A lone tryptophan, set in a loop among small hydrophobic residues, marks the site on this target, a helix-hairpin-helix protein from the Terrabacteria group. The binder is a nanobody. Every complex described here is a model, and every outcome is a prediction rather than a measurement.

The target sequence, possibly one domain of the protein: MVRCGEAAVRILVGMGEKELPRTSRPAESALRAVGVTDLVELAKWTRADLAALHGVGPKAIRILGEALSAAGLAFSGE

The starting nanobody: EVQLLESGGGEVQPGGSLRLSCAASGSTVSGYIMSWYRQAPGKQREWVSTIKASGGTTYAESVKGRFTISRDNAKNTLYLQMSSLRAEDTAVYYCARMPGGDDVDSGELAYWGQGTLVTVKP

Folding the sequences together gives this model.
């Protein structure tokens, strides 16, 4: 079995690819359209800039914020 | 009606630079989230870069460090400065205004330009 190389890849993938939580179809579509496909990319956005995207409402932002916090991340500027 | 007109495409050698422009009418570029996308022959359209309403910018990993998105509010124009161009950057480039808070228009969509072709010679 692959030991060092594969284990390292799994560790990096687990740390660097944190999945977005389910929110709503409009919010998911809006985030994908601007390249936000995981929590790392999401953390580059402020709450205010996300709210300016059509489809991303307060409930989606709350869910996203909870997911960021659970992953040890935060919206930009927080 | 919102219209976006891209220009600045052309042929360039690897390592070269181009600046794409996206002139807007019927809407401002300021205050909206504006993005660039590209579509190579036979491939799906891919996101390239976004400038946020606040002015902050984000980039696809494949172009980070080589491309810069900006806007000139007085000229109502979005730009994409491309440098260190590679053959894989060959594509039709589209600008888009993402749907913003002043509309009703639909639960959808960006407004799109017609595209401008960038060809990086092999």
């Amino acid at each position: 079995m692959v030991r060092c190389g594969e284990a390292a890849v799994r560790i990096l993938v687990g740390m660097g690819e944190k999945e977005l939580p389910r929110t709503s179809r409009p919010a998911e579509s809006a985030l994908r359209a601007v390249g936000v496909t995981d929590l790392v990319e999401l953390a580059k956005w402020t709450r205010a800039d996300l709210a300016a995207l059509h489809g991303v409402g307060p409930k989606a932002i709350r869910i996203l914020g909870e997911a960021l916090s659970a992953a040890g991340l935060a919206f930009s500027g927080e | 009606e919102v219209q976006l007109l891209e220009s600045g495409g052309g042929e360039v050698q690897p390592g070269g630079s181009l600046r794409l422009s996206c002139a807007a009418s019927g809407s401002t570029v300021s205050g909206y989230i504006m993005s660039w996308y590209r579509q190579a022959p036979g491939k799906q359209r891919e996101w390239v870069s976004t400038i946020k309403a606040s002015g902050g910018t984000t980039y696809a990993e494949s172009v980070k460090g080589r491309f810069t998105i900006s806007r000139d509010n007085a000229k109502n124009t979005l730009y994409l400065q491309m440098s260190s161009l590679r053959a894989e950057d060959t594509a039709v480039y589209y600008c888009a205004r993402m749907p913003g808070g002043d509309d009703v228009d639909s639960g959808e969509l960006a407004y799109w330009g017609q595209g401008t072709l960038v060809t990086v010679k092999p």

Numbering runs sequentially along each chain, with no antibody scheme. At the start, the binder's I33, T50 and K52 surround that tryptophan, W45, while its W47 and M98 rest against target V34. Hydrogen bonds link binder Y37 to target A33, K52 to K44, S54 to D49 and P99 to H54. Each candidate is made from the best design so far, the parent, and compared with it.

With G101A, the predicted complex is tighter than the parent's. In CDR3, the glycine only grazes target A52, whereas the alanine nestles against it and forms a backbone-to-backbone hydrogen bond. A methyl group adds surface and limits flexibility, which may hold the loop in position for that bond. G101A is carried forward.

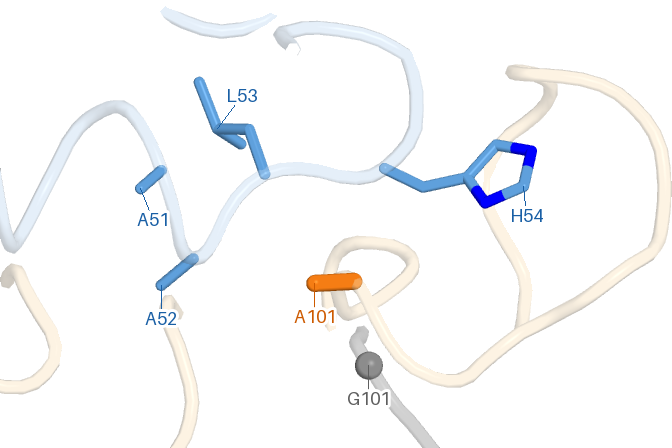
G101A beside target A51, A52, L53 and H54, with the old side chain in gray, the new one in orange and the target's residues in blue. The close-ups each come from a single predicted structure, whose polar contacts are dashed; the description keeps to bonds found in a majority of the models.

In the K52L variant, predicted recognition of the target is far poorer. This CDR2 lysine lies against target W45 and D49 and donates a hydrogen bond to the backbone of K44. Leucine offers hydrocarbon without a donor or a charge, and the variant cannot be placed reliably on the target.

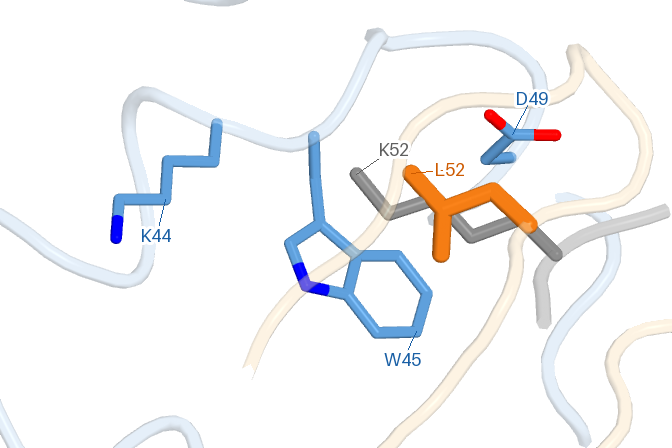
K52L with target K44, W45 and D49.

S54D+T58K is computed to be strongly unfavorable. In the parent's CDR2, S54 hydrogen-bonds to target D49, while T58 brushes V34, K44 and W45. The variant has no dependable binding geometry. Each mutation could bring like charges together, aspartate near D49 and lysine near K44, so either may be responsible.

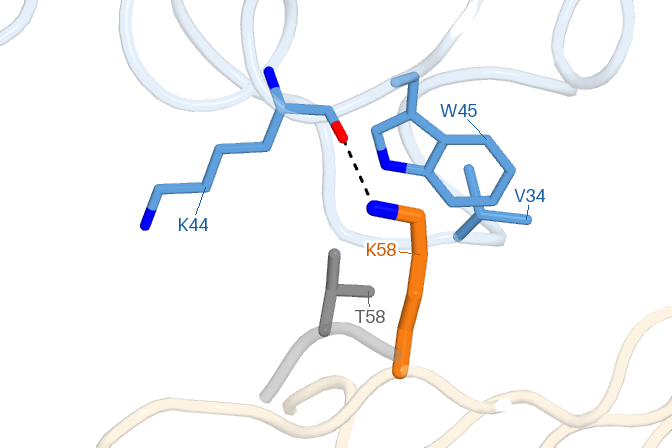
T58K with target V34, K44 and W45.

The binder bearing T50I+M98L is expected to form a much looser complex. T50 in CDR2 sits against target V34 and W45, and M98 in CDR3 also meets V34. Both replacements are hydrophobic, yet no convincing complex emerges. Their shapes may fit poorly, although the pair does not show which mutation matters.

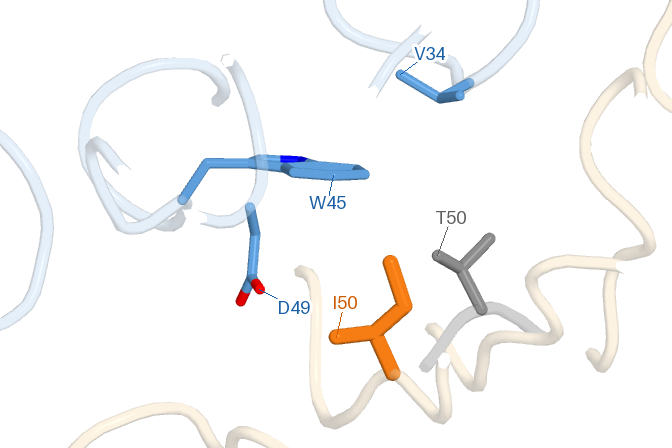
T50I with target V34, W45 and D49.

With T58P, modeled recognition falls far below the parent's. The threonine makes only glancing contact with target V34, K44 and W45, but replacing it leaves the binder's placement uncertain. Proline removes a backbone NH and restricts the chain, so it may distort the strand that supports CDR2.

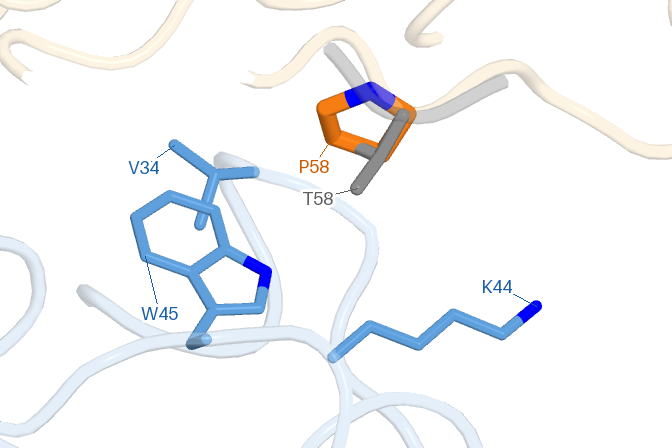
T58P with target V34, K44 and W45.

D103N+V104I has essentially no predicted effect. Both CDR3 residues skim target H54 in the parent, and neither replacement keeps a consistent contact. These side chains seem peripheral enough to tolerate conservative changes. The parent stays as it is.

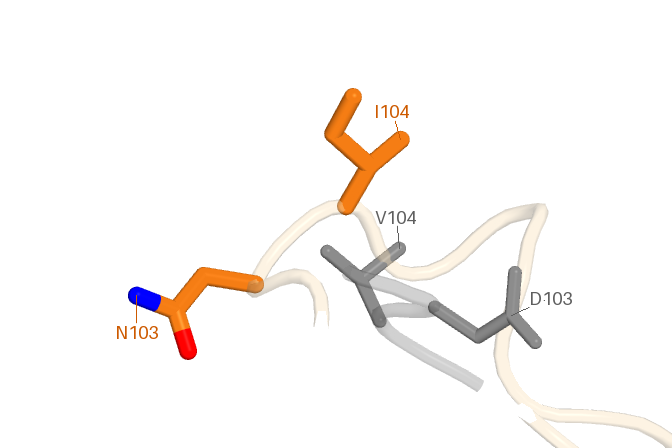
D103N+V104I, with the old binder laid onto the new pose and no target residue close enough to draw.

The complex with I33M is predicted to be far looser. In CDR1, the isoleucine fits against a hydrophobic patch made of target W45, A52 and L53. With methionine, the model finds no trustworthy arrangement, perhaps because a longer, more flexible chain suits this patch less well than a compact, branched one.

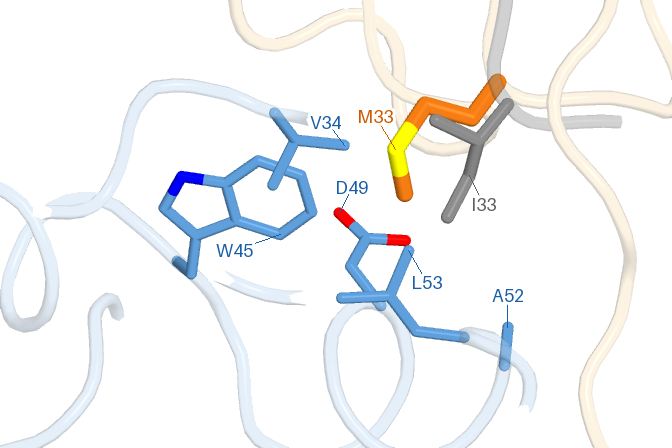
I33M with target V34, W45, D49, A52 and L53.

In the S54T variant, computed recognition is much poorer. Threonine keeps both the backbone and side-chain hydrogen bonds that serine makes to target D49, and adds packing against it. The extra methyl may crowd the turn, but the contacts do not explain so large a loss.

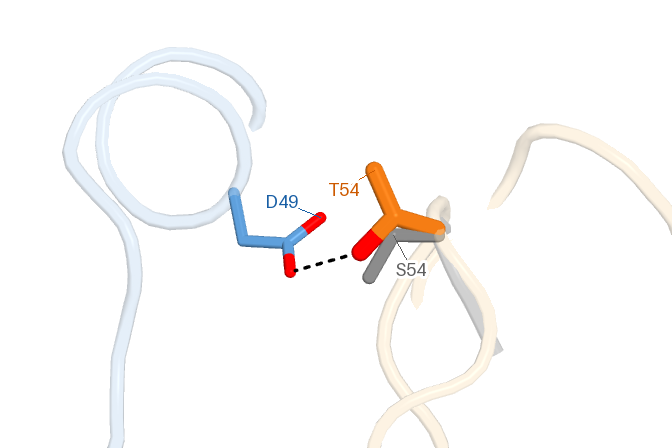
S54T with target D49.

P99G is predicted to be favorable. The CDR3 proline leans on target H54 and shares a backbone hydrogen bond with it. Glycine keeps the bond but gives up the packing, and binder T50 also loses its packing against target V34. Lost contacts do not account for a gain, though a freer backbone may let the loop settle with less strain. P99G joins G101A in the parent.

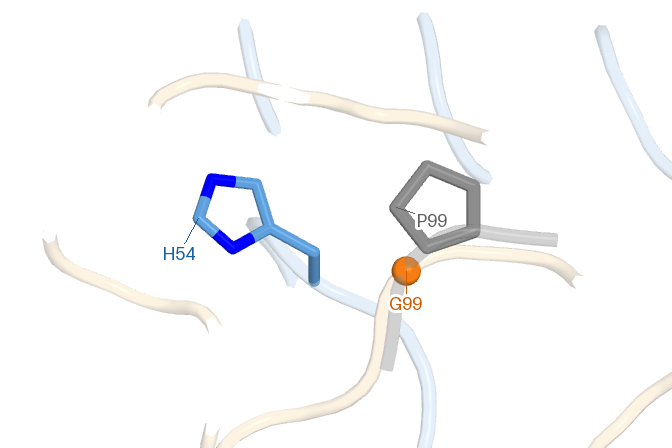
P99G with target H54.

With I33V, the modeled complex is about as tight as the parent's. Valine, one carbon smaller, still meets target W45 and L53 but no longer presses against A52, while binder T50 regains its packing with target V34. Keeping a compact, branched shape appears to be enough. The parent retains isoleucine.

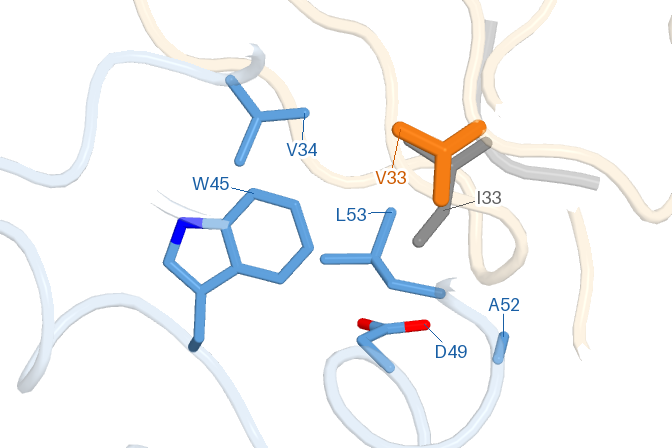
I33V with target V34, W45, D49, A52 and L53.

Recognition by the K52I variant is expected to be far poorer. Isoleucine still lies against target W45 and D49, but the hydrogen bond to the K44 backbone is gone. This suggests that packing alone is insufficient, and that lysine's amino group matters as a donor, as a positive charge near D49, or both.

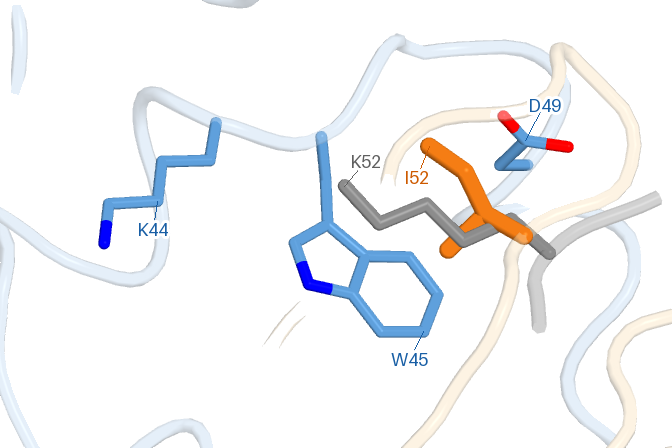
K52I with target K44, W45 and D49.

K52F comes out strongly unfavorable in the prediction. An aromatic ring might seem a natural neighbor for target W45, yet the variant takes up no clear position. Phenylalanine is wider than lysine and, like leucine and isoleucine, cannot supply the hydrogen bond to target K44.

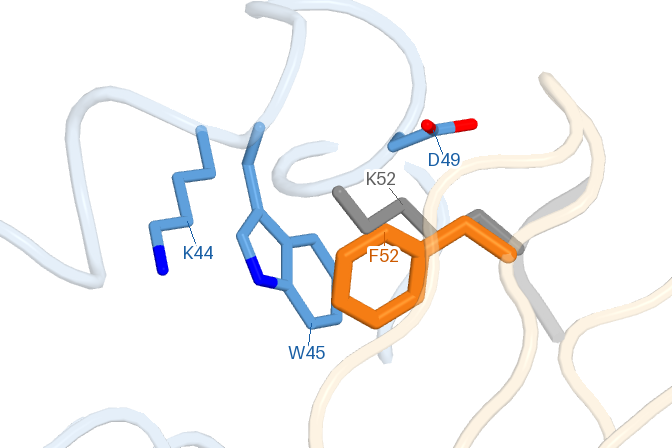
K52F with target K44, W45 and D49.

The binder carrying S54N is predicted to form a much looser complex. Serine's hydrogen bonds to target D49 give way to an unresolved binding mode. Asparagine can also donate hydrogen bonds, but its amide reaches farther than a serine hydroxyl, and the spacing here may not allow that.

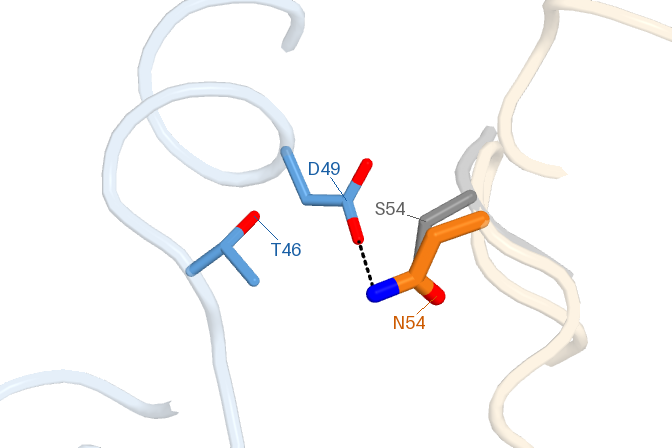
S54N with target T46 and D49.

In the S35R+G100E variant, modeled recognition is far poorer. S35 in CDR1 lightly touches target V34, and G100 in CDR3 skirts A52, L53 and H54. Both mutations put a large, charged residue in place of a tiny one near mostly nonpolar surface. Either could explain why no reliable complex appears.

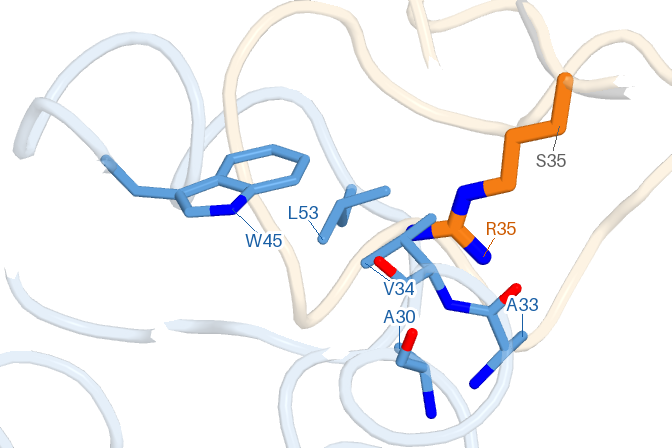
S35R, with the variant laid onto the earlier design's pose, near target A30, A33, V34, W45 and L53.

I33V+G100E is computed to be unfavorable. Valine again keeps target W45 and L53 while letting go of A52, and the glutamate grazes A52 and H54 without glycine's slight contact with L53. Because I33V alone is neutral in this same parent, G100E is the likelier cause, possibly by restricting the loop or adding a charge with no good partner.

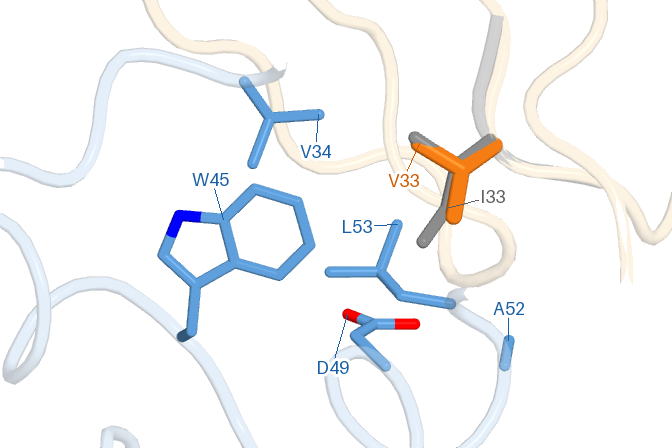
I33V with target V34, W45, D49, A52 and L53.

With A53P+E108P, the predicted complex is far tighter than the parent's. In CDR2, P53 gives up alanine's backbone hydrogen bond to target D49 and only brushes that residue. In CDR3, P108 loses glutamate's faint contact with target H54. The gains appear elsewhere: binder T58 now rests against target K44, D105 forms a backbone hydrogen bond with H54, and L109 meets A33.

The prolines may stiffen their loops in shapes that present neighboring residues better, although neither can be credited alone. Both are carried forward.

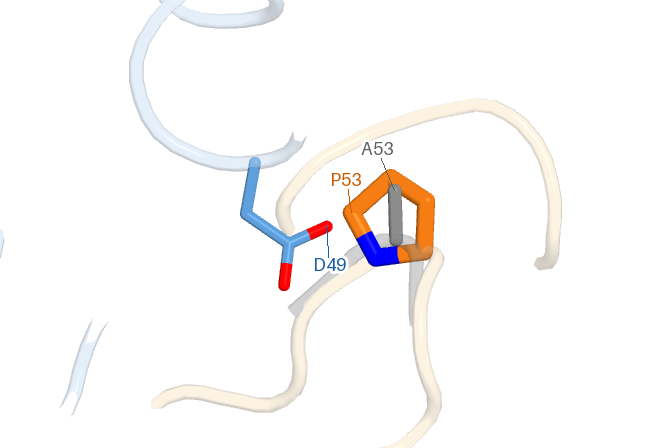
A53P with target D49.

In the S35R variant, predicted recognition is far poorer than in the new parent. The serine's light touch on target V34 is replaced by a complex too uncertain to interpret. Here arginine is the only change, so it is damaging by itself, probably because there is little room for a long, charged side chain.

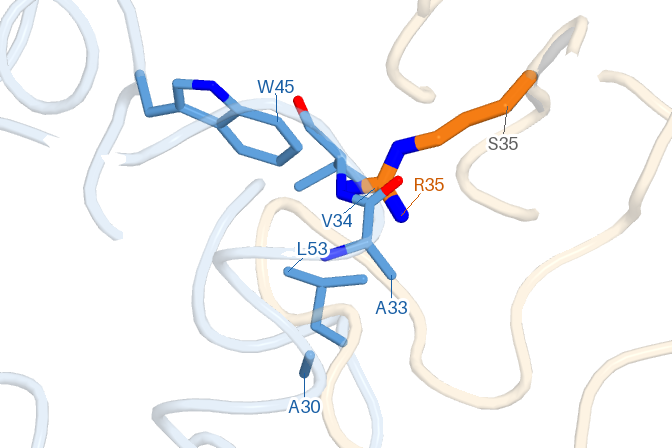
S35R, with the variant laid onto the earlier design's pose, beside target A30, A33, V34, W45 and L53.

K52N+G99F is modeled as strongly unfavorable. Asparagine stays against target W45 and D49 but loses lysine's hydrogen bond to K44. Phenylalanine keeps the backbone bond to target H54 and adds packing there, yet the rest of CDR3 suffers: A101 and D105 lose their hydrogen bonds to target A52 and H54, and L109 no longer sits against A33. The result fits the other replacements of K52, but G99F may contribute too.

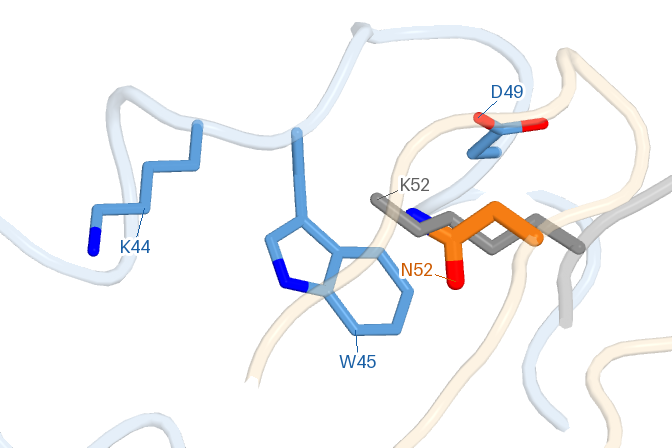
K52N with target K44, W45 and D49.

S54N, now made in the parent with both new prolines, is expected to give a far looser complex. The serine still hydrogen-bonds to target D49 in this parent, and asparagine again leaves the binder without a credible placement. Having proline next door does not appear to relax the preference for serine.

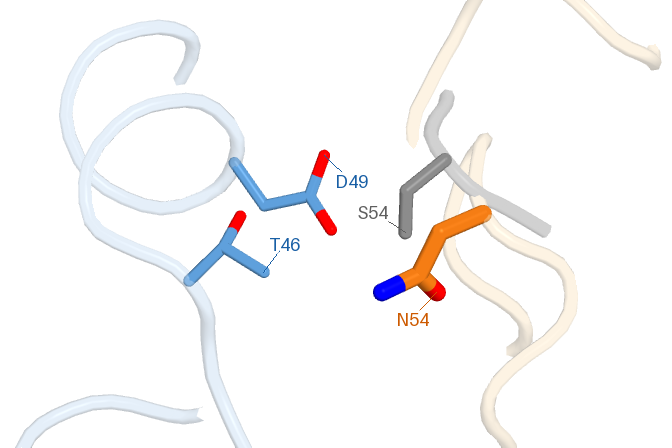
S54N with target T46 and D49.

The best design overall carries A53P+P99G+G101A+E108P, and it is predicted to bind far better than the starting nanobody, with a confidently modeled interface.

Its sequence: EVQLLESGGGEVQPGGSLRLSCAASGSTVSGYIMSWYRQAPGKQREWVSTIKPSGGTTYAESVKGRFTISRDNAKNTLYLQMSSLRAEDTAVYYCARMGGADDVDSGPLAYWGQGTLVTVKP

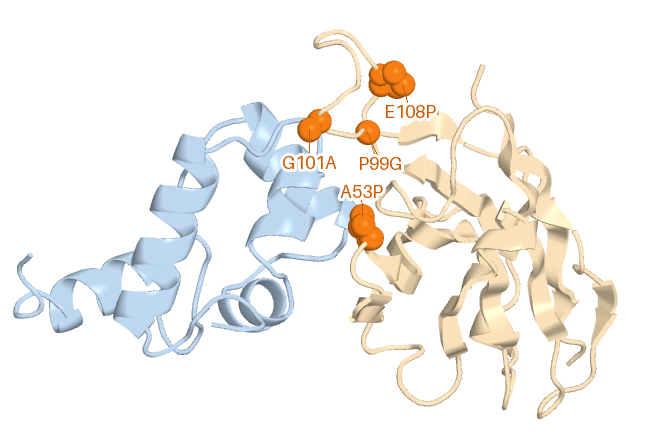
The whole final complex, with the target in pale blue, the binder in pale orange and the side chains that differ from the start as orange spheres.

The predictions favor a binder that covers target W45 closely and anchors itself with hydrogen bonds alongside. Binder position 33 wants a compact, branched hydrophobe, either isoleucine or valine. Position 52 wants lysine, which both lies against W45 and reaches the K44 backbone, and position 54 wants serine for target D49, where even threonine and asparagine fare badly. Binder T50 and M98 complete the packing on target W45 and V34 and are best kept, though they are only tested together. Framework residues Y37 and W47 also contribute contacts, but no candidate varies them.

Along target A52 to H54, the models favor backbone hydrogen bonds from CDR3, with small residues at the binder's G99, G100 and A101 and further support from D105. Prolines at binder positions 53 and 108 are favored as a pair, in a design where T58 meets target K44 and L109 covers A30 and A33. Positions 103 and 104 tolerate conservative changes. The mutations to avoid are methionine at 33, arginine at 35, proline at 58, probably glutamate at 100, and any that trade away the amino group of K52 or enlarge S54.